Designing an antibody Fv against a winged helix-turn-helix protein

How can an antibody grip a surface where charged side chains, polar backbone and hydrophobic groups lie side by side? Covering the hydrophobic groups also strips water from their polar neighbors, which then need new partners. This site on a winged helix-turn-helix domain-containing protein from Bacteroidales poses that problem across helices, strands and loops.

Target: MDKTTIGVNAGIVWRTIDSSGRAWKYEELKKETKLSDRDLNAAIGWLARENKIEFDSEMPDGEEVMHVEMNVYF

Starting Fv: VH: EVQLVQSGAEVKKPGASVKVSCKASGYDFAYYKMHWVRQAPGQGLEWIGYILPVVGKTTYRRKFQGRVTMTADTSTSTVYMELSSLRSEDTAVYYCARVGALTGGKGELKYWGQGTLVTVSS VL: DVQVTQSPSSLSASVGDRVTITCRSSQSLLYPTGKNVLSWYLHKPGKAPQLLIYEASTRASGVPDRFSGSGSGTDFTLTISSLQPEDFATYYCQQGLKNPWTFGQGTKVEIK

This is the structural model for those sequences.
Amino acid sequence: MDKTTIGVNAGIVWRTIDSSGRAWKYEELKKETKLSDRDLNAAIGWLARENKIEFDSEMPDGEEVMHVEMNVYF
Amino acid sequence: EVQLVQSGAEVKKPGASVKVSCKASGYDFAYYKMHWVRQAPGQGLEWIGYILPVVGKTTYRRKFQGRVTMTADTSTSTVYMELSSLRSEDTAVYYCARVGALTGGKGELKYWGQGTLVTVSS
Amino acid sequence: DVQVTQSPSSLSASVGDRVTITCRSSQSLLYPTGKNVLSWYLHKPGKAPQLLIYEASTRASGVPDRFSGSGSGTDFTLTISSLQPEDFATYYCQQGLKNPWTFGQGTKVEIK
Repeated sequence: MDKTTIGVNAGIVWRTIDSSGRAWKYEELKKETKLSDRDLNAAIGWLARENKIEFDSEMPDGEEVMHVEMNVYF
Repeated sequence: EVQLVQSGAEVKKPGASVKVSCKASGYDFAYYKMHWVRQAPGQGLEWIGYILPVVGKTTYRRKFQGRVTMTADTSTSTVYMELSSLRSEDTAVYYCARVGALTGGKGELKYWGQGTLVTVSS
Repeated sequence: DVQVTQSPSSLSASVGDRVTITCRSSQSLLYPTGKNVLSWYLHKPGKAPQLLIYEASTRASGVPDRFSGSGSGTDFTLTISSLQPEDFATYYCQQGLKNPWTFGQGTKVEIK
């Protein structure tokens, strides 16, 4: 695993979430991206560091969901 | 099959509020953003904003900020849009809508409610 | 805000005519995937808008192949190759790349 691979996977994950119009549970995102746990978590960490992903919990027995904000400019 | 069914027409006086409902079926309601779009008579389509029901997060177009409130009830798969301090220019058909969620399908509104006419008249 | 502007505002045509409608965006609509985030809708009185084209050129499911979209960046075109009586409607382009999402002012197509 290297920085280039993590960056490419972060792009895949971000576009998957952004283009879907929905919030994702971890296992759903893993299935959709077809990334290993190691690759997916490294990518999520990259996005979190860049403030390009949000983490929230559904209530009351909420599993974590991941989503992206519409007001990010590129 | 995705269906979005909206509440019936409303007639309101200036200064009042209106609350339009949109009941969804055929998909995992809580996890998809629900958008609202309106069309005033003789005008084009205007995007209002969206709500993400699972966490209640909203984004509103600036011109509606402070007058619009969107809420969701996941137990009934229903989104509500409330518009306050109504003016005559708020007379419009209000639609709820959802994106198609296809690869590269960002921003395309595939599924639409039937529309709710809100008339604001003195 | 990203402005999208349609031309013409209205037109009249006969059944069988080729119709073109243009949409110009004030900013590029290119997404990192290389796709343009521009959609076209058909809207008839008393009905909800119907998605025709997304990603500038991809036909939505169930849309007849007489409808096609083209263009990239800021300039886009919707073409109806052979106008049918049911194509009387108002057509809208819409950008979905930037907040707020914005629609063109609409093009009313009237059948003679």

All structures and binding outcomes here are computed predictions, with no measurements behind them. Binder residues are marked heavy or light, and numbering runs sequentially along each chain instead of following an antibody scheme. Each mutant is made from and compared with the incumbent, the best design so far, and only an improvement replaces it.

1. Problem: What does heavy Y31R/light K98N, in CDR-H1 and CDR-L3, do? Solution: The modelled interaction gets weaker. Heavy Arg31 keeps the backbone hydrogen bond to target Ala23 and gains a salt bridge to Glu28, but loses tyrosine's packing against target Ala23, Glu58 and Val65 and its hydrogen bond to Glu58. It also brings positive charge near target Arg22. Light residue 98 only grazes the target either way, so the heavy edit is the likelier cause, though it is not isolated.

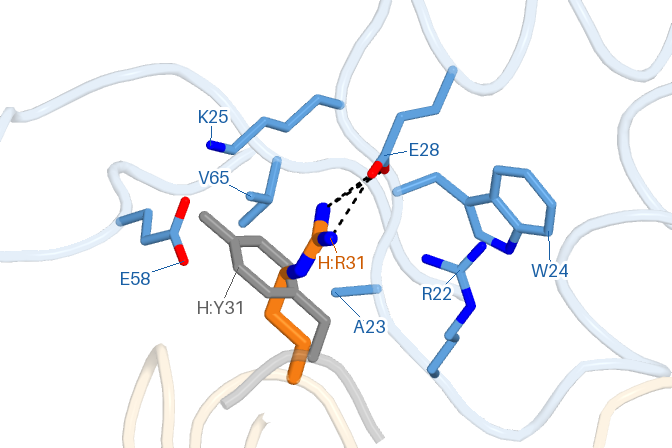
Heavy Y31R, old side chain gray and new orange, with target residues including Arg22, Ala23, Glu28 and Glu58 in blue. Here and below, any dashes link polar atoms that lie close in one sampled model; the text follows the consensus of the predictions, so the two can differ.

2. Problem: How does heavy A101G, in CDR-H3, fare? Solution: The calculation favors it, and it becomes the incumbent. Both alanine and glycine merely brush target Ser20, so contacts do not explain the gain. Glycine may let the loop bend more comfortably.

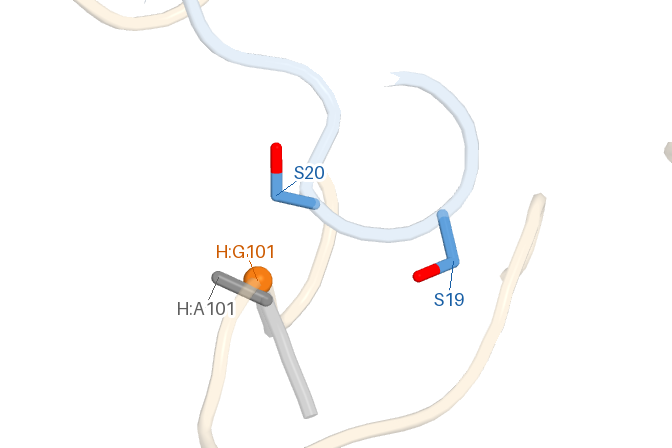
Heavy A101G beside target Ser19 and Ser20.

3. Problem: What follows from heavy Y32N, in CDR-H1? Solution: The prediction is essentially unchanged, and the incumbent stays. Asparagine rests against target Arg22 as tyrosine does, suggesting that this contact needs no ring. Elsewhere, heavy Lys57 loses its packing with target Glu69.

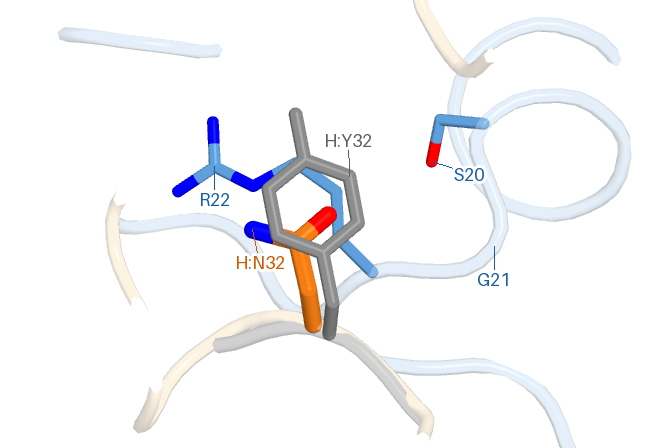
Heavy Y32N with target Ser20, Gly21 and Arg22.

4. Problem: What about heavy Y32F? Solution: The calculation shows no real preference, so tyrosine remains. Phenylalanine still lies against target Arg22, and the missing hydroxyl appears to matter little.

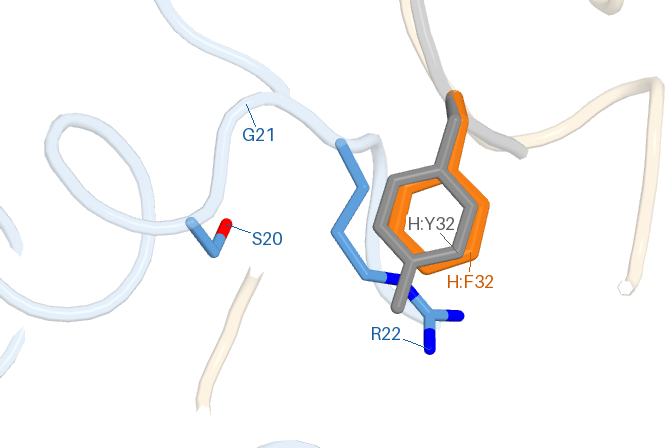
Heavy Y32F with target Ser20, Gly21 and Arg22.

5. Problem: How does heavy G101Y compare with the incumbent? Solution: It is expected to hurt. Tyrosine trades glycine's glancing contact with target Ser20 for an equally faint one with Ser19. Since glycine also beats alanine, this position may need flexibility or minimal bulk.

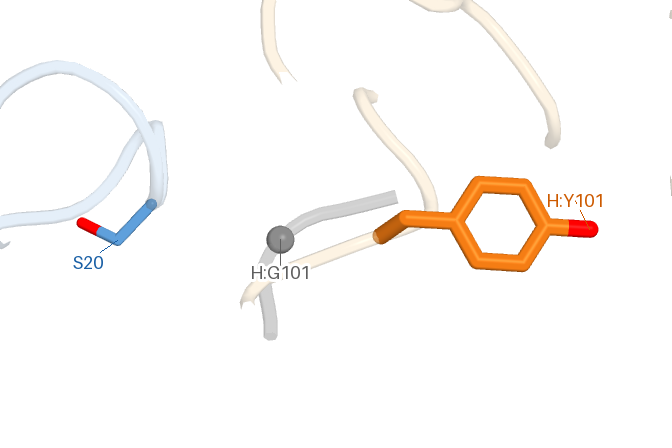
Heavy G101Y near target Ser20.

6. Problem: What does heavy L52V do in CDR-H2? Solution: The modelled interface deteriorates. Leucine nestles against target Ala23 and His67, whereas valine, apparently too short, scarcely reaches Ala23. Heavy Lys57 also switches its salt bridge from target Glu69 to Asp56.

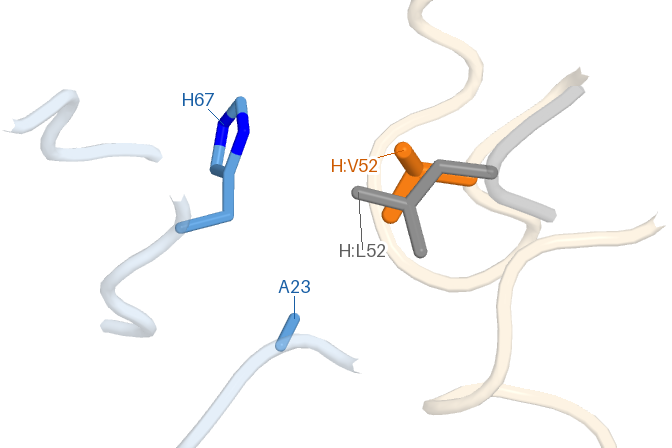
Heavy L52V with target Ala23 and His67.

7. Problem: And heavy L52Q? Solution: The calculation strongly disfavors it. The mutant cannot be placed reliably on the target, so its contacts are unknown. A polar amide may be a poor substitute for leucine's hydrocarbon against target Ala23 and His67.

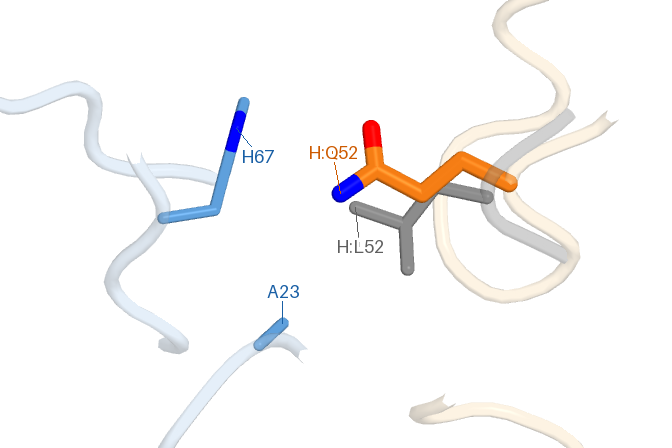
Heavy L52Q with target Ala23 and His67.

8. Problem: What happens with heavy L52W? Solution: Predicted binding weakens. Tryptophan reaches target Arg22 as well as Ala23 and His67, but the Fv shifts, and heavy Lys33 loses its packing and backbone hydrogen bond with target Gly21. The large ring seems to fit only at its neighbors' expense.

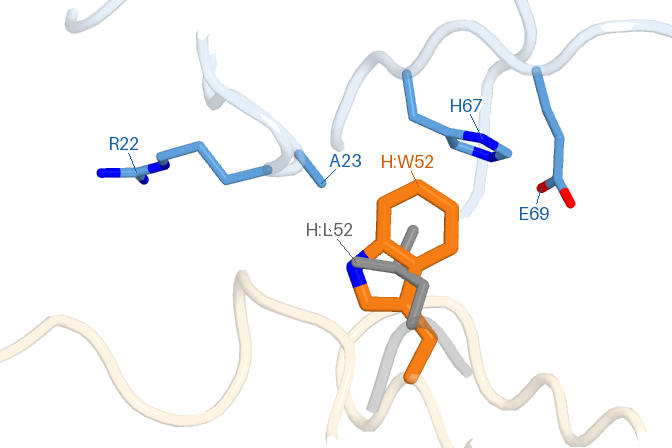
Heavy L52W among target Arg22, Ala23, His67 and Glu69.

9. Problem: How does light Y31H, in CDR-L1, fare? Solution: The modelled interaction gets much weaker. Histidine keeps contact with target Trp14 but loses tyrosine's hydrogen bond to Asp18 and its packing against Ser19, probably for lack of reach. New contacts elsewhere, with target Ser20 and Arg15, do not compensate.

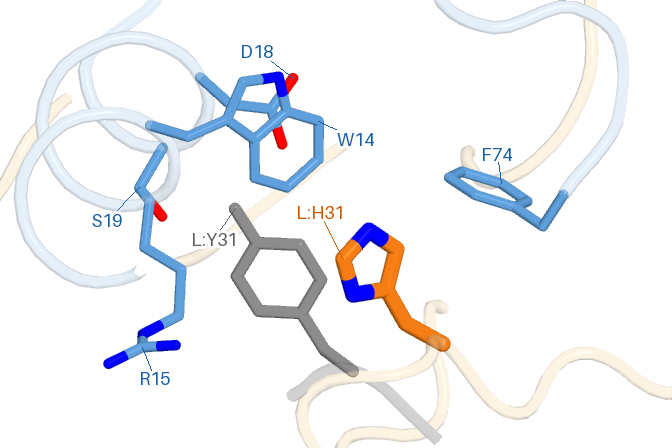
Light Y31H with target residues including Trp14, Asp18 and Ser19.

10. Problem: What comes of heavy K106S/light T33N, in CDR-H3 and CDR-L1? Solution: Predicted binding holds level, and neither edit is kept. Heavy Ser106 replaces lysine's salt bridge to target Asp18 with a hydrogen bond and still touches Ser19. Light Asn33 sits more fully against target Arg15 than threonine does. The edits may each be neutral, or they may cancel.

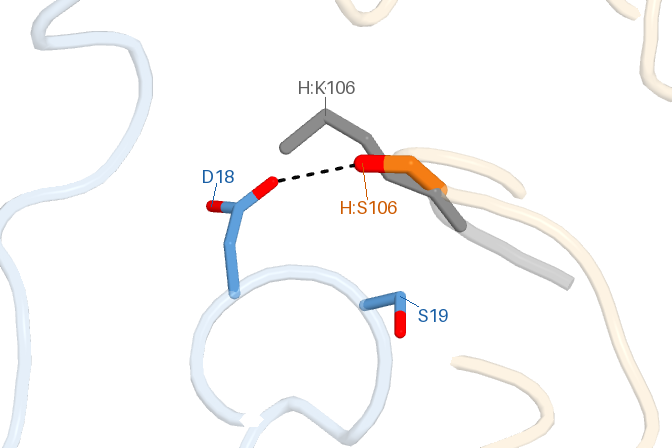
Heavy K106S beside target Asp18 and Ser19.

11. Problem: What does light N99F do in CDR-L3? Solution: The modelled interface deteriorates sharply. Asparagine fits against target Met70 and Asn71, while phenylalanine only skims Glu69. The Fv moves, and heavy Lys33 loses its backbone bond to target Gly21, suggesting that the original arrangement cannot accommodate the ring.

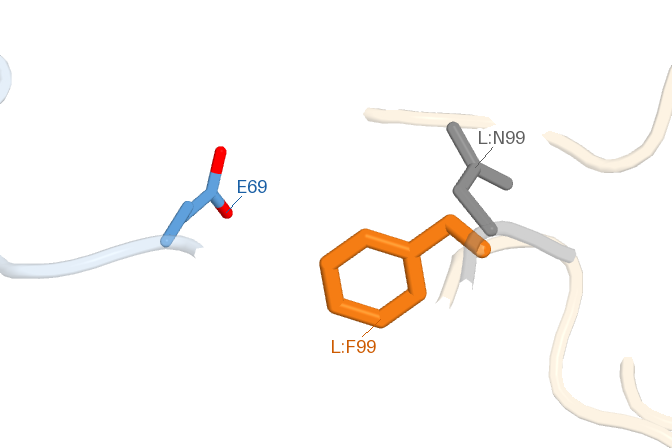
Light N99F near target Glu69, with the old binder laid onto the new pose.

12. Problem: How does light P32Q, in CDR-L1, compare? Solution: It is expected to make little difference, so proline stays. Contact moves from target Tyr73 to Arg15, and light Asn99 gains a hydrogen bond to target Asn71, apparently an even exchange.

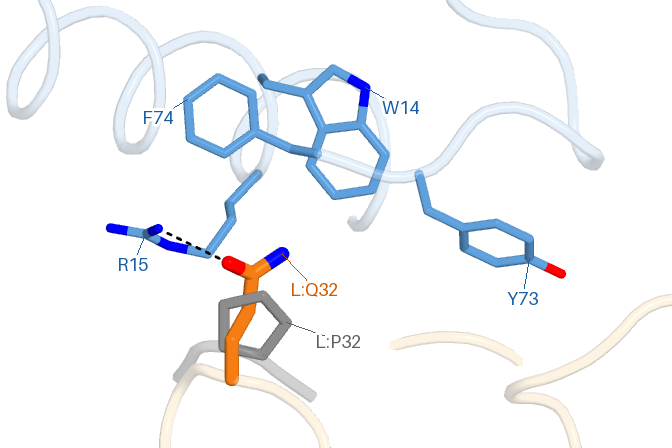
Light P32Q among target Trp14, Arg15, Tyr73 and Phe74.

13. Problem: What is the effect of heavy Y32E? Solution: It is expected to hurt badly. Glutamate keeps the packing against target Arg22 and adds a salt bridge to it, so the contacts do not explain the loss. Because uncharged asparagine and phenylalanine are tolerated, the cost of removing water from a carboxylate is one possible reason.

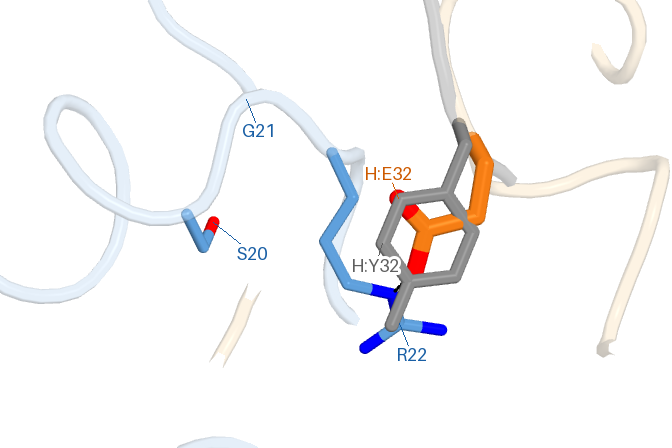
Heavy Y32E with target Ser20, Gly21 and Arg22.

14. Problem: What happens with heavy Y50R/L52F, both in CDR-H2? Solution: The pair is heavily disfavored by the calculation. Heavy Arg50 gives up tyrosine's contact with target Met70 for a salt bridge to Glu69, while heavy Phe52 still meets target Ala23 and His67. The Fv shifts, again breaking the backbone bond to target Gly21. Either the new charge or the bulkier residue at heavy 52 could be responsible.

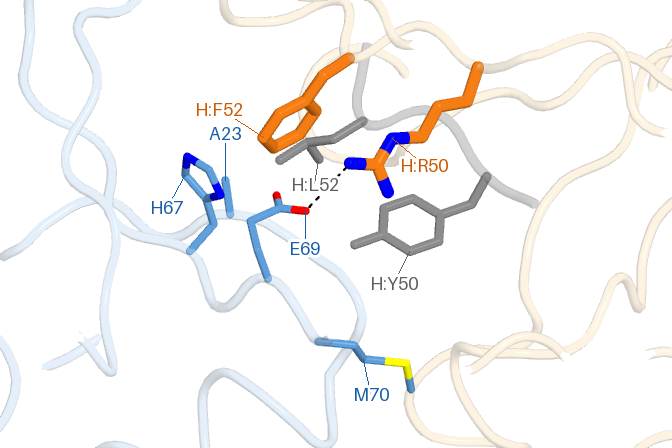
Heavy Y50R/L52F with target Ala23, His67, Glu69 and Met70.

15. Problem: What about light N99T? Solution: The modelled interaction gets stronger, making this mutant the incumbent. Threonine stays against target Met70 and hydrogen-bonds to Asn71 through both backbone and side chain. Heavy Lys33 now reaches target Met70, and light Leu97 gains a backbone hydrogen bond to target Tyr73. A compact residue with both methyl and hydroxyl groups seems suited to this mixed patch.

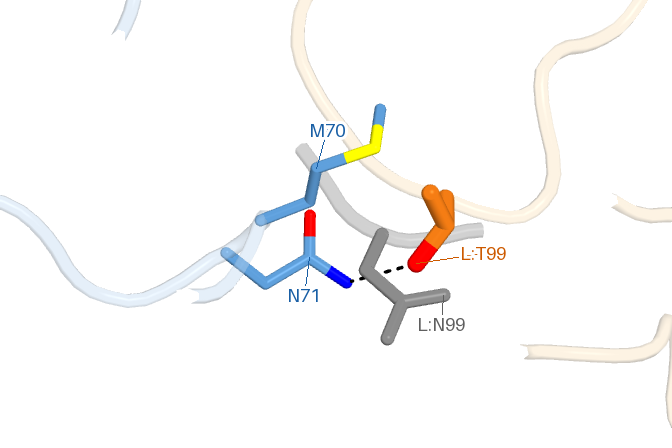
Light N99T beside target Met70 and Asn71.

16. Problem: What does heavy T103P do in CDR-H3? Solution: It is expected to help and is carried forward. Neither residue makes lasting contact with the target, but neighboring heavy Leu102 now settles against target Ser19, Ser20 and Glu32. Proline restricts the backbone and may hold that leucine in position.

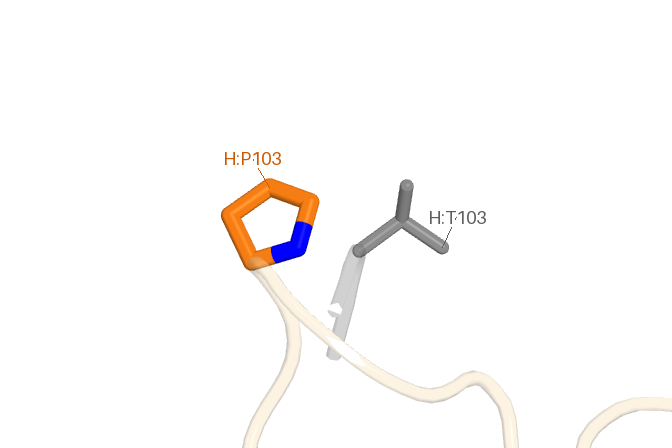
Heavy T103P, with no target residue close enough to be drawn.

17. Problem: How does heavy Y50T/light N36Y, in CDR-H2 and CDR-L1, fare? Solution: The modelled interface improves, and both edits enter the incumbent. Heavy Thr50 retains contact with target Met70, now joined by heavy Thr59. Heavy Lys33 and light Tyr31 gain hydrogen bonds to the target backbone at Val68 and Ser19 respectively, while heavy Leu102 leaves target Ser19. Light residue 36 has no persistent target contact before or after. Threonine may free space, or tyrosine may support its loop, but neither can be credited alone.

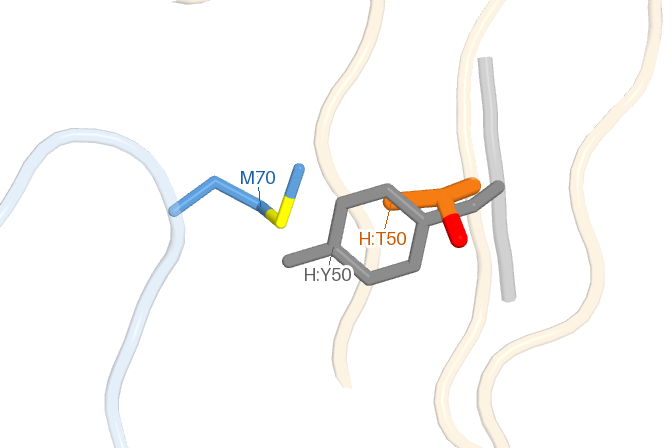
Heavy Y50T beside target Met70.

The best design overall combines heavy Y50T/A101G/T103P with light N36Y/N99T. The calculation favors it far above the start and models its interface with confidence.

Final Fv: VH: EVQLVQSGAEVKKPGASVKVSCKASGYDFAYYKMHWVRQAPGQGLEWIGTILPVVGKTTYRRKFQGRVTMTADTSTSTVYMELSSLRSEDTAVYYCARVGGLPGGKGELKYWGQGTLVTVSS VL: DVQVTQSPSSLSASVGDRVTITCRSSQSLLYPTGKYVLSWYLHKPGKAPQLLIYEASTRASGVPDRFSGSGSGTDFTLTISSLQPEDFATYYCQQGLKTPWTFGQGTKVEIK

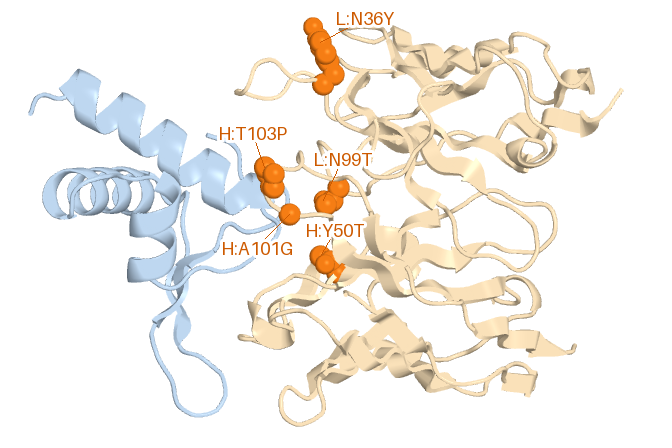
The whole final complex, target pale blue and binder pale orange, with side chains that differ from the start as orange spheres.

For this target, the predictions favor tyrosine at heavy 31, against target Ala23, Glu58 and Val65, and at light 31, against target Trp14 and Asp18. They prefer leucine's medium-sized hydrophobic side chain at heavy 52 and a small hydrogen-bonding threonine at light 99. In the best model, target Met70 is surrounded by heavy Lys33, Thr50 and Thr59 and light Thr99 and Trp101, while heavy Lys57 and Lys106 pair with target Glu69 and Asp18. In CDR-H3, glycine and proline are favored on either side of heavy Leu102, probably for the loop shape they allow.

The predictions argue against glutamate at heavy 32, histidine at light 31, shorter or polar residues at heavy 52, and large rings at heavy 52, heavy 101 or light 99. They also disfavor mutants that trade established packing for a salt bridge, or that break the backbone bond between heavy Lys33 and target Gly21.